Biochemist: How does an antibody grip a surface where valines and leucines lie beside exposed backbone and several glutamates? The nonpolar parts benefit from being covered, while the polar groups need partners if they give up water. The target is a bacterial protein containing a HicB-like antitoxin domain, and the binder is an antibody Fv, numbered sequentially along each chain.

Target: MKYAVVIEKGKNSYGAYVPDLPGCVAVSDTAEEVQRLIREAIGLHIEGLKEEGLPVPEPVTHCEYVSPGRRTATRRARARKKALA

Starting design: VH: QVQLQQSGPRLVRPSQTLSLTCAISGDSDIGSIGFWSWIRQSPSRGLEWLGRTFYQGQWYNDYAVSVKSRITVNPDTSRNQFTLQLNSVTPEDTALYYCARDPPKGISIPSGNFDYWGQGTLVTVSS VL: QSALTQPASVSGSPGQSITISCTGTSSDIRSPYGINWYQQHPDKAPKVLLYEVSKRPSGVSSRFSGSKSGNTASLTISGLQAEDQADYHCSSYRGGRYTVFGGGTKLTVL

Here is the predicted structure of the unmutated complex.
Amino acid sequence: MKYAVVIEKGKNSYGAYVPDLPGCVAVSDTAEEVQRLIREAIGLHIEGLKEEGLPVPEPVTHCEYVSPGRRTATRRARARKKALA
Amino acid sequence: QVQLQQSGPRLVRPSQTLSLTCAISGDSDIGSIGFWSWIRQSPSRGLEWLGRTFYQGQWYNDYAVSVKSRITVNPDTSRNQFTLQLNSVTPEDTALYYCARDPPKGISIPSGNFDYWGQGTLVTVSS
Amino acid sequence: QSALTQPASVSGSPGQSITISCTGTSSDIRSPYGINWYQQHPDKAPKVLLYEVSKRPSGVSSRFSGSKSGNTASLTISGLQAEDQADYHCSSYRGGRYTVFGGGTKLTVL
Repeated sequence: MKYAVVIEKGKNSYGAYVPDLPGCVAVSDTAEEVQRLIREAIGLHIEGLKEEGLPVPEPVTHCEYVSPGRRTATRRARARKKALA
Repeated sequence: QVQLQQSGPRLVRPSQTLSLTCAISGDSDIGSIGFWSWIRQSPSRGLEWLGRTFYQGQWYNDYAVSVKSRITVNPDTSRNQFTLQLNSVTPEDTALYYCARDPPKGISIPSGNFDYWGQGTLVTVSS
Repeated sequence: QSALTQPASVSGSPGQSITISCTGTSSDIRSPYGINWYQQHPDKAPKVLLYEVSKRPSGVSSRFSGSKSGNTASLTISGLQAEDQADYHCSSYRGGRYTVFGGGTKLTVL
């Protein structure tokens, strides 16, 4: 069972949150440390919900990277480079 | 740099609602990652966390069990502030009230400042 | 009610080392958020002194150090100075949702 994690780069830090676990967050000055912290924070958050007799939300969020649309000329140039690889 | 500035009445009658406001200024806005909390302090009970509001796609709240039935913490994004309402107060609610940014642990802010607090508001609940 | 236990007061002389204890549960000590420490001078708001048991924010003197053993976190102040006279609070972020504070310790520098 896996929960989606979103990591945001701020001016001076990295923040992470878990869309399906509201309030489960971590912040650090490096991306590596925030990834470690949020993994441990998910475990703590789930255990805290169980200890209080609260339901543990199911992981229902899926995240994707989506490119914005591009003009045809630019799209053709990209397709050409990929084909030559 | 972040500053938290509190305002609100200092005397409240029993059974009325205690209302305080915390205005946020500087390099932070209320919709950023982090938790916006109210904490109170009294000689008999020390520091006592009351509740928080935070944004994660929508606004959420968590409240201490001891006040959960009486407390509301509301964000005001247009004024970059958040409020405390504590209903049905008694003299036991007399305390020094702080607002604070209570971020997740394990962070260091490059400016050298970490965890910002308001100046405190002493609220007396008395007839 | 507070589940974090601190001594009500401690005292020391300039130049000495003192230790303030904060006893919680095994979950408090094993938490990825750890135990945090705040310093509070008279008529001032608390300020973060240590986080995650032993980490110091930028600007906090290396005279302040933290450790843990069993269910107890400890704040040690070495080279005690007059300006260290303050209240010291520990806290735990429980269930990933709420904060619990210790009762506070008044440090007197004699």

Structural biologist: All the structures and outcomes we discuss are computed predictions, and none has been measured. At the start, VH F54, Q56 and Y60 gather around the target's P22–G23 loop, and CDR-H3 meets the target strand bearing V25 and V27. VL covers the target's helical surface from E40 to E52.

Biochemist: What does VL Y33N do?

Structural biologist: This CDR-L1 tyrosine lies against target A41 and L44 and hydrogen-bonds to the V25 backbone. The replacement is predicted to be damaging. Asparagine only grazes V25 and the pose shifts, probably because it is too short to span strand and helix. The starting design remains the parent sequence, which changes only when a variant improves on it.

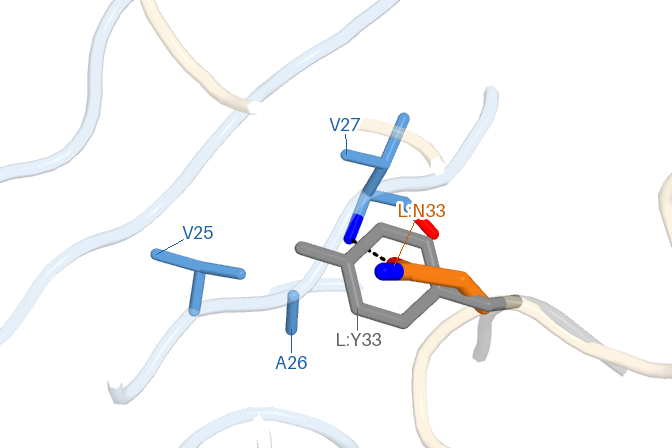
VL Y33N near target V25, A26 and V27, with the old binder laid onto the new pose, the old side chain gray, the new one orange and target residues blue. Here and below, any dashes link polar atoms that lie close in one sampled model; the text follows the consensus of the predictions, so the two can differ.

Biochemist: And VH Q56D/VL E52M?

Structural biologist: VH Q56, in CDR-H2, touches target Y17 and P22 and hydrogen-bonds to the backbone of V18 and G23. VL E52, in CDR-L2, sits near the like charge of target E33. The pair is predicted to be severely damaging, and no reliable binding arrangement emerges. Disrupted hydrogen bonds may outweigh any relief of repulsion, but the two effects cannot be separated.

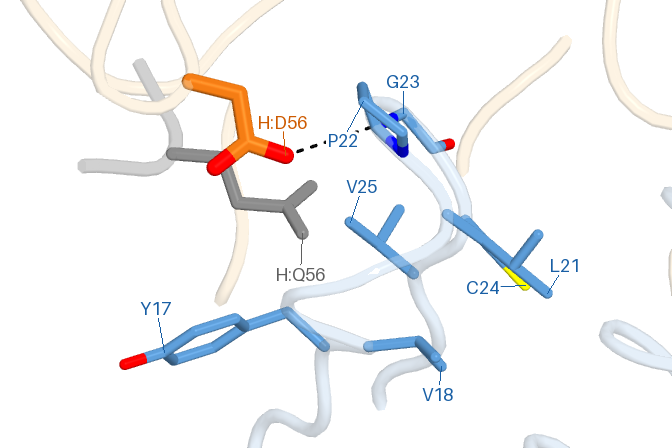
VH Q56D with target Y17, V18, P22 and G23.

Biochemist: What about VH R52Y/VL G96N?

Structural biologist: VH R52, in CDR-H2, just brushes target G23, and VL G96, in CDR-L3, has marginal contact with G23, L44 and H45. This variant is predicted to be severely damaging too, and the antibody cannot be placed with confidence. Such light contacts do not explain that, though either residue might support its loop's shape.

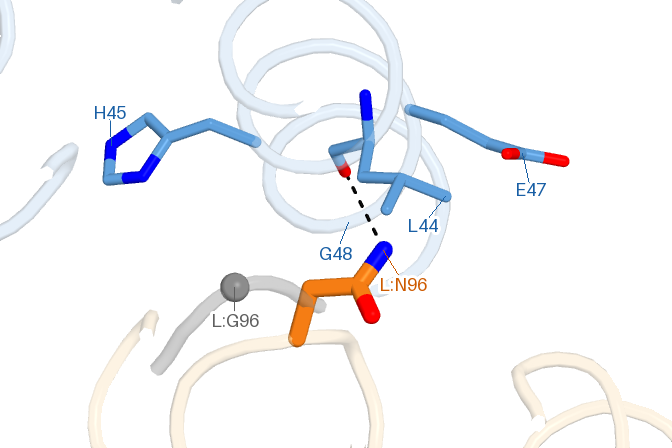
VL G96N with target L44, H45, E47 and G48.

Biochemist: How does VL P32S fare?

Structural biologist: The proline, in CDR-L1, rests on target E40 and L44. Serine is predicted to be advantageous and enters the parent sequence. It hardly reaches target E51, but the pose moves: VH D27 gains a hydrogen bond to target N12, VH I33 meets Y17, and VH P103 meets V25. Meanwhile VH F54 leaves target P22, and VL R97 loses H45 and its salt bridge with E52. Removing proline's backbone constraint may let the whole Fv settle more favorably.

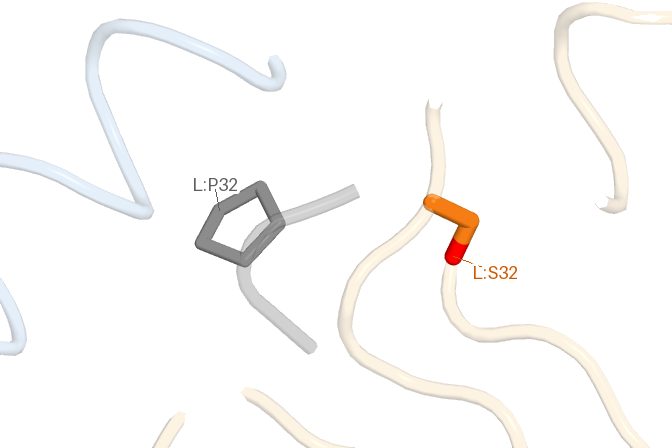
VL P32S, with the old binder laid onto the new pose and no target residue near enough to draw.

Biochemist: What follows from VL R94Y?

Structural biologist: In the shifted pose, this CDR-L3 arginine lies against target E52 and forms a salt bridge with it. The replacement is predicted to be highly damaging. Tyrosine still touches E52 but cannot complement its charge, which is the likely cost. Although VH F54 regains target P22, VH P103 loses V25 and VH G106 loses a backbone hydrogen bond with V27.

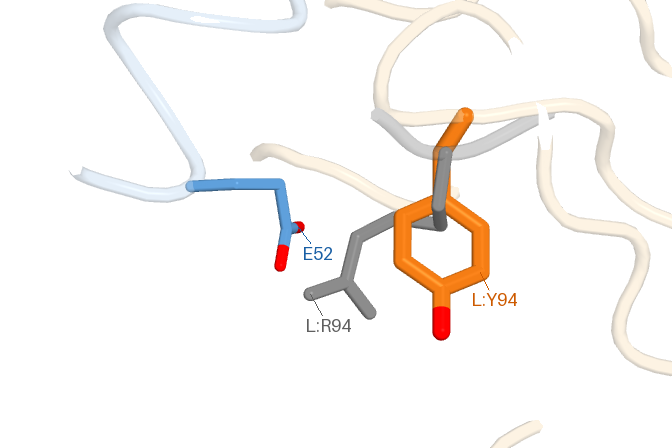
VL R94Y with target E52.

Biochemist: And VH Q56V on its own?

Structural biologist: The glutamine now contacts target Y17 and hydrogen-bonds to the G23 backbone. Valine is predicted to be severely damaging, leaving no dependable model of the complex. Its short, branched, nonpolar side chain presumably lacks both the reach and the hydrogen bonding this spot calls for.

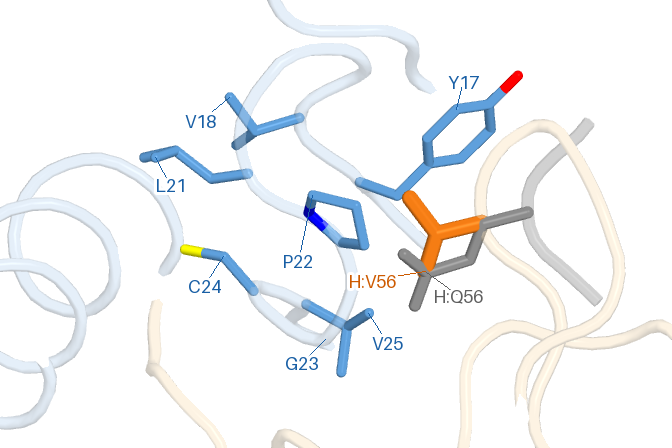
VH Q56V laid onto the earlier pose, near target Y17, P22 and G23.

Biochemist: What happens with VH I33W/P103E?

Structural biologist: VH I33, in CDR-H1, touches target G15, Y17 and V25, and VH P103, in CDR-H3, touches V25. The pair is predicted to be advantageous, and both are carried forward. Tryptophan spreads over target E8, S13, Y14, G15, V25 and V27 and hydrogen-bonds to E8, while VH E103 makes no lasting contact.

Elsewhere, VH F54, P104 and I107 gain target P22, V27 and L37, respectively. VH D27 and K105 lose hydrogen bonds to target N12, and K105 loses a salt bridge with D29. A broad ring with an NH donor plausibly suits the space over a strand glycine beside a glutamate, though this variant does not isolate the tryptophan.

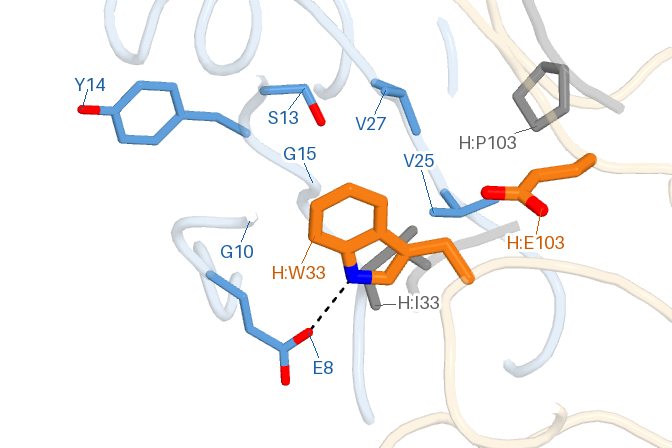
VH I33W/P103E with target E8, S13, Y14, G15, V25 and V27.

Biochemist: What about VH W33I/D102E?

Structural biologist: VH W33 holds that strand patch and the bond to target E8, whereas VH D102, in CDR-H3, has no persistent contact. This is predicted to be severely damaging, with no trustworthy pose. Losing the ring may contribute, but earlier designs docked with isoleucine there, so the adjacent VH glutamates at 102 and 103 may matter too.

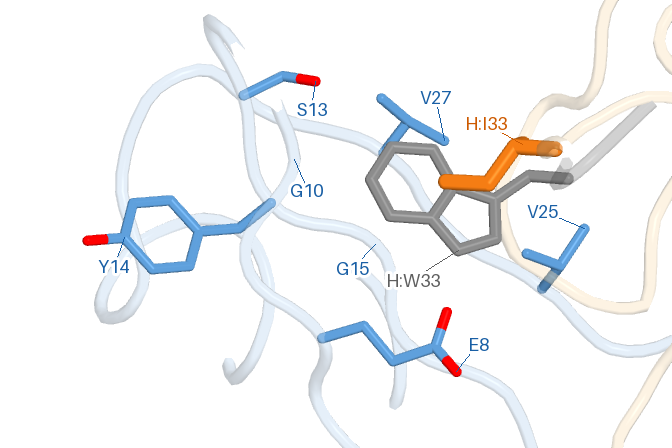
VH W33I laid onto the earlier pose, near target E8, G15, V25 and V27.

Biochemist: How about VL S31R/G95N?

Structural biologist: VL S31, in CDR-L1, hydrogen-bonds to target E51, and VL G95, in CDR-L3, skims G48, L49 and E52. The variant is predicted to be highly damaging. Yet arginine forms a salt bridge with E51, and asparagine touches G48 and hydrogen-bonds to E52. These contacts do not explain the result; fitting larger residues against the helix might strain the loops.

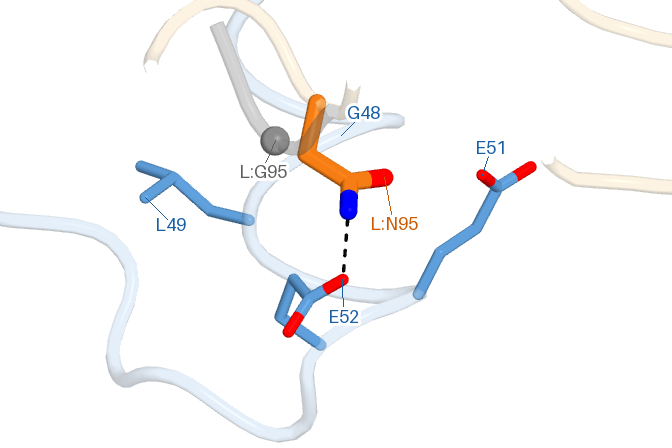
VL G95N with target G48, L49, E51 and E52.

Biochemist: What does VH Q56E do?

Structural biologist: The glutamine sits against target Y17 and G23, bonding to the G23 backbone. Glutamate is predicted to be damaging. It keeps those contacts and adds V25, while VH I109 loses target A41. Its similar shape may explain why it costs less than valine, but a partly buried charge probably suits this backbone less than a neutral amide does.

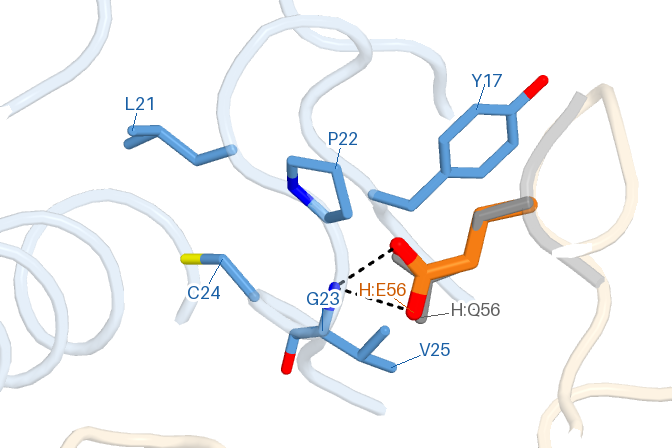
VH Q56E with target Y17, G23 and V25.

Biochemist: And VH Y60N/S108G?

Structural biologist: VH Y60, in CDR-H2, leans on target P22, and VH S108, in CDR-H3, lightly contacts A26 and V27. Together the replacements are predicted to be damaging. Both new residues keep the same neighbors, but VH I107 loses target L37. Less aromatic surface against proline, or a looser CDR-H3, could be responsible.

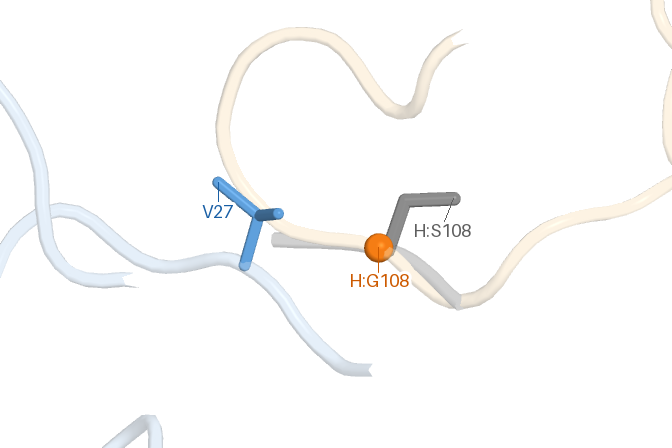
VH S108G with target V27.

Biochemist: What comes of VH W33N/Q56Y?

Structural biologist: The tryptophan covers the target strands around G15 and bonds to E8, while the glutamine engages Y17 and G23. The pair is predicted to be severely damaging, and the binding arrangement becomes uncertain. Asparagine probably covers too little and tyrosine may crowd the target loop, but their shares are unknown.

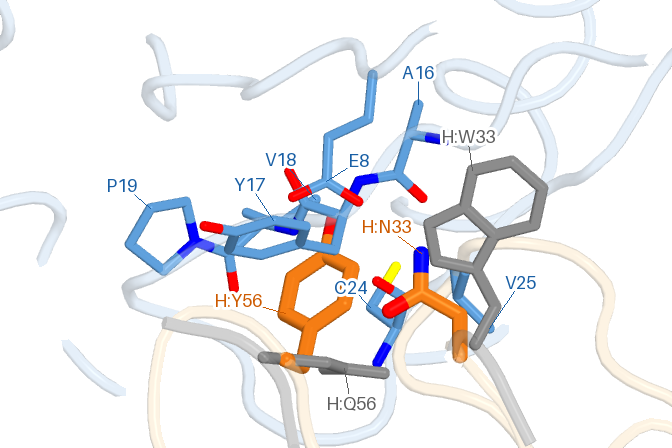
VH W33N/Q56Y laid onto the earlier pose, near target E8, Y17, V18 and V25.

Biochemist: What about VL S31Q?

Structural biologist: The serine makes a hydrogen bond to target E51. Glutamine is predicted to be damaging. It touches E51 without that bond, suggesting that a short side chain fits the spacing better. That would also agree with the variant containing VL S31R.

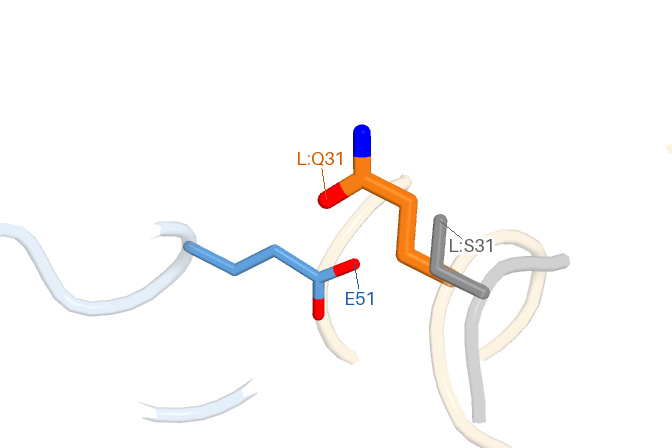
VL S31Q with target E51.

Biochemist: And VH S108I/I109T?

Structural biologist: In CDR-H3, S108 grazes target A26 and V27, while I109 nestles against A26, A41 and L44. The pair is predicted to be tolerated, with no clear change, so the parent sequence stays. VH I108 reaches target E40 and L44, while T109 only brushes G23, V25 and A41. VH G106 gains a backbone bond with target V27, and VH P110 loses V25. Nonpolar contact seems to move one position along, with gains offsetting losses.

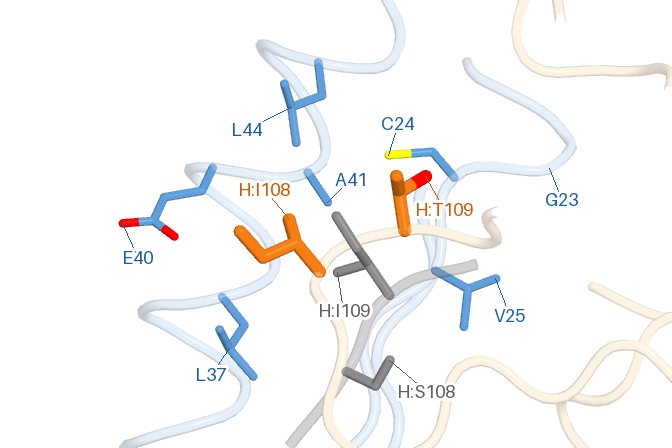
VH S108I/I109T with target G23, V25, E40, A41 and L44.

Biochemist: How does VL D28G/G95A fare?

Structural biologist: VL D28, in CDR-L1, has no stable target contact, and VL G95 skims target G48, L49 and E52. This variant is predicted to be advantageous and becomes the parent sequence. VL G28 also makes no stable contact, but A95 rests on target E52. VL S27 gains a hydrogen bond to E52, while VL Y98 stops packing against it. A methyl group may fill a small gap, and removing an acid may ease the approach to the target's glutamates; either could account for the gain.

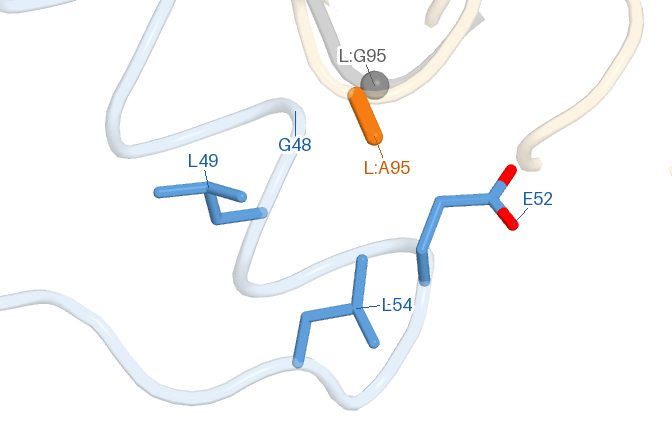
VL G95A with target G48, L49, E52 and L54.

Biochemist: What happens with VH P104I?

Structural biologist: This CDR-H3 proline rests on target V27. Isoleucine is predicted to be damaging, although it touches both V25 and V27. VH I109 moves from target A26 to L44, and VL S27 loses its contact with E51 and its bond to E52. Proline's rigidity may help position contacts well beyond its own.

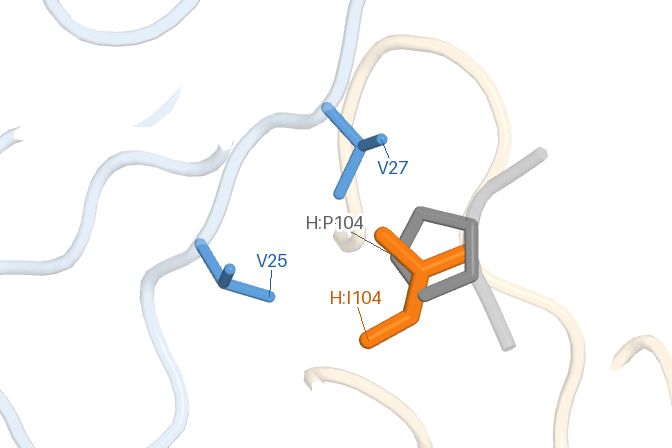
VH P104I with target V25 and V27.

Biochemist: And VH P110V?

Structural biologist: That proline, also in CDR-H3, lies on target V25. Valine is predicted to be tolerated, making little difference, and is not kept. It scarcely reaches target L44, but VH P104 takes up V25 and VH I109 trades A26 for L44. VH S108 loses a backbone bond with target V27, and VL S27 loses contact with E51. The neighbors' new packing apparently compensates.

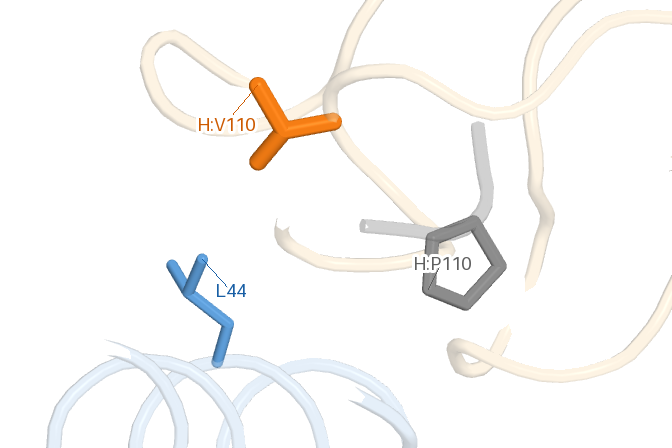
VH P110V near target L44, with the old binder laid onto the new pose.

Biochemist: Which design comes out best overall?

Structural biologist: The one carrying VH I33W/P103E and VL D28G/P32S/G95A. Together these are predicted to be highly advantageous relative to the start, and the interface is modelled with confidence.

Its sequence: VH: QVQLQQSGPRLVRPSQTLSLTCAISGDSDIGSWGFWSWIRQSPSRGLEWLGRTFYQGQWYNDYAVSVKSRITVNPDTSRNQFTLQLNSVTPEDTALYYCARDEPKGISIPSGNFDYWGQGTLVTVSS VL: QSALTQPASVSGSPGQSITISCTGTSSGIRSSYGINWYQQHPDKAPKVLLYEVSKRPSGVSSRFSGSKSGNTASLTISGLQAEDQADYHCSSYRAGRYTVFGGGTKLTVL

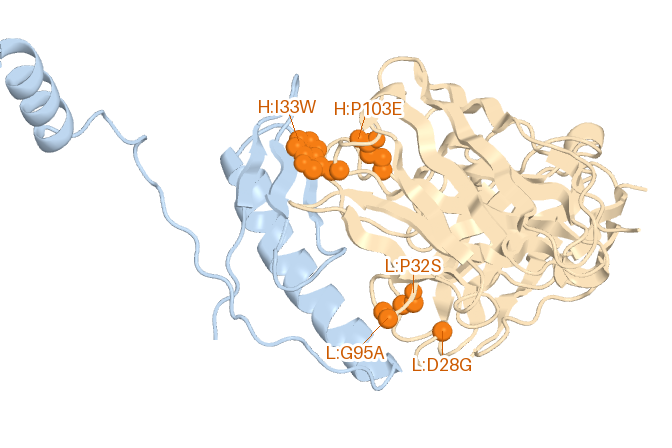
The whole final complex, with the target pale blue, the binder pale orange and side chains that differ from the start as orange spheres.

Biochemist: So what does this target want from a binder?

Structural biologist: On the target's strands and adjoining loop, the predictions favor tryptophan at VH 33, covering G15 and V27 and bonding to E8, although its benefit appears only alongside VH P103E. They favor neutral glutamine at VH 56 for the G23 backbone, with aromatic VH F54 and Y60 around P22. In CDR-H3, they favor proline at 104, while G106 and S108 pair their backbones with target S28 and V27. Side chains at VH 108 to 110 have some latitude if nonpolar contact survives nearby.

At target E51 and E52, they favor arginine at VL 94 for the salt bridge, surrounded by small residues: serines at VL 27, 31 and 32, and alanine at VL 95, which arrives together with VL D28G. They disfavor valine or an acid at VH 56, removing the charge at VL 94, lengthening VL 31 and, at least in the starting pose, shrinking VL Y33 to asparagine. Extra contacts alone are a poor guide, since even a new salt bridge can accompany a much poorer prediction.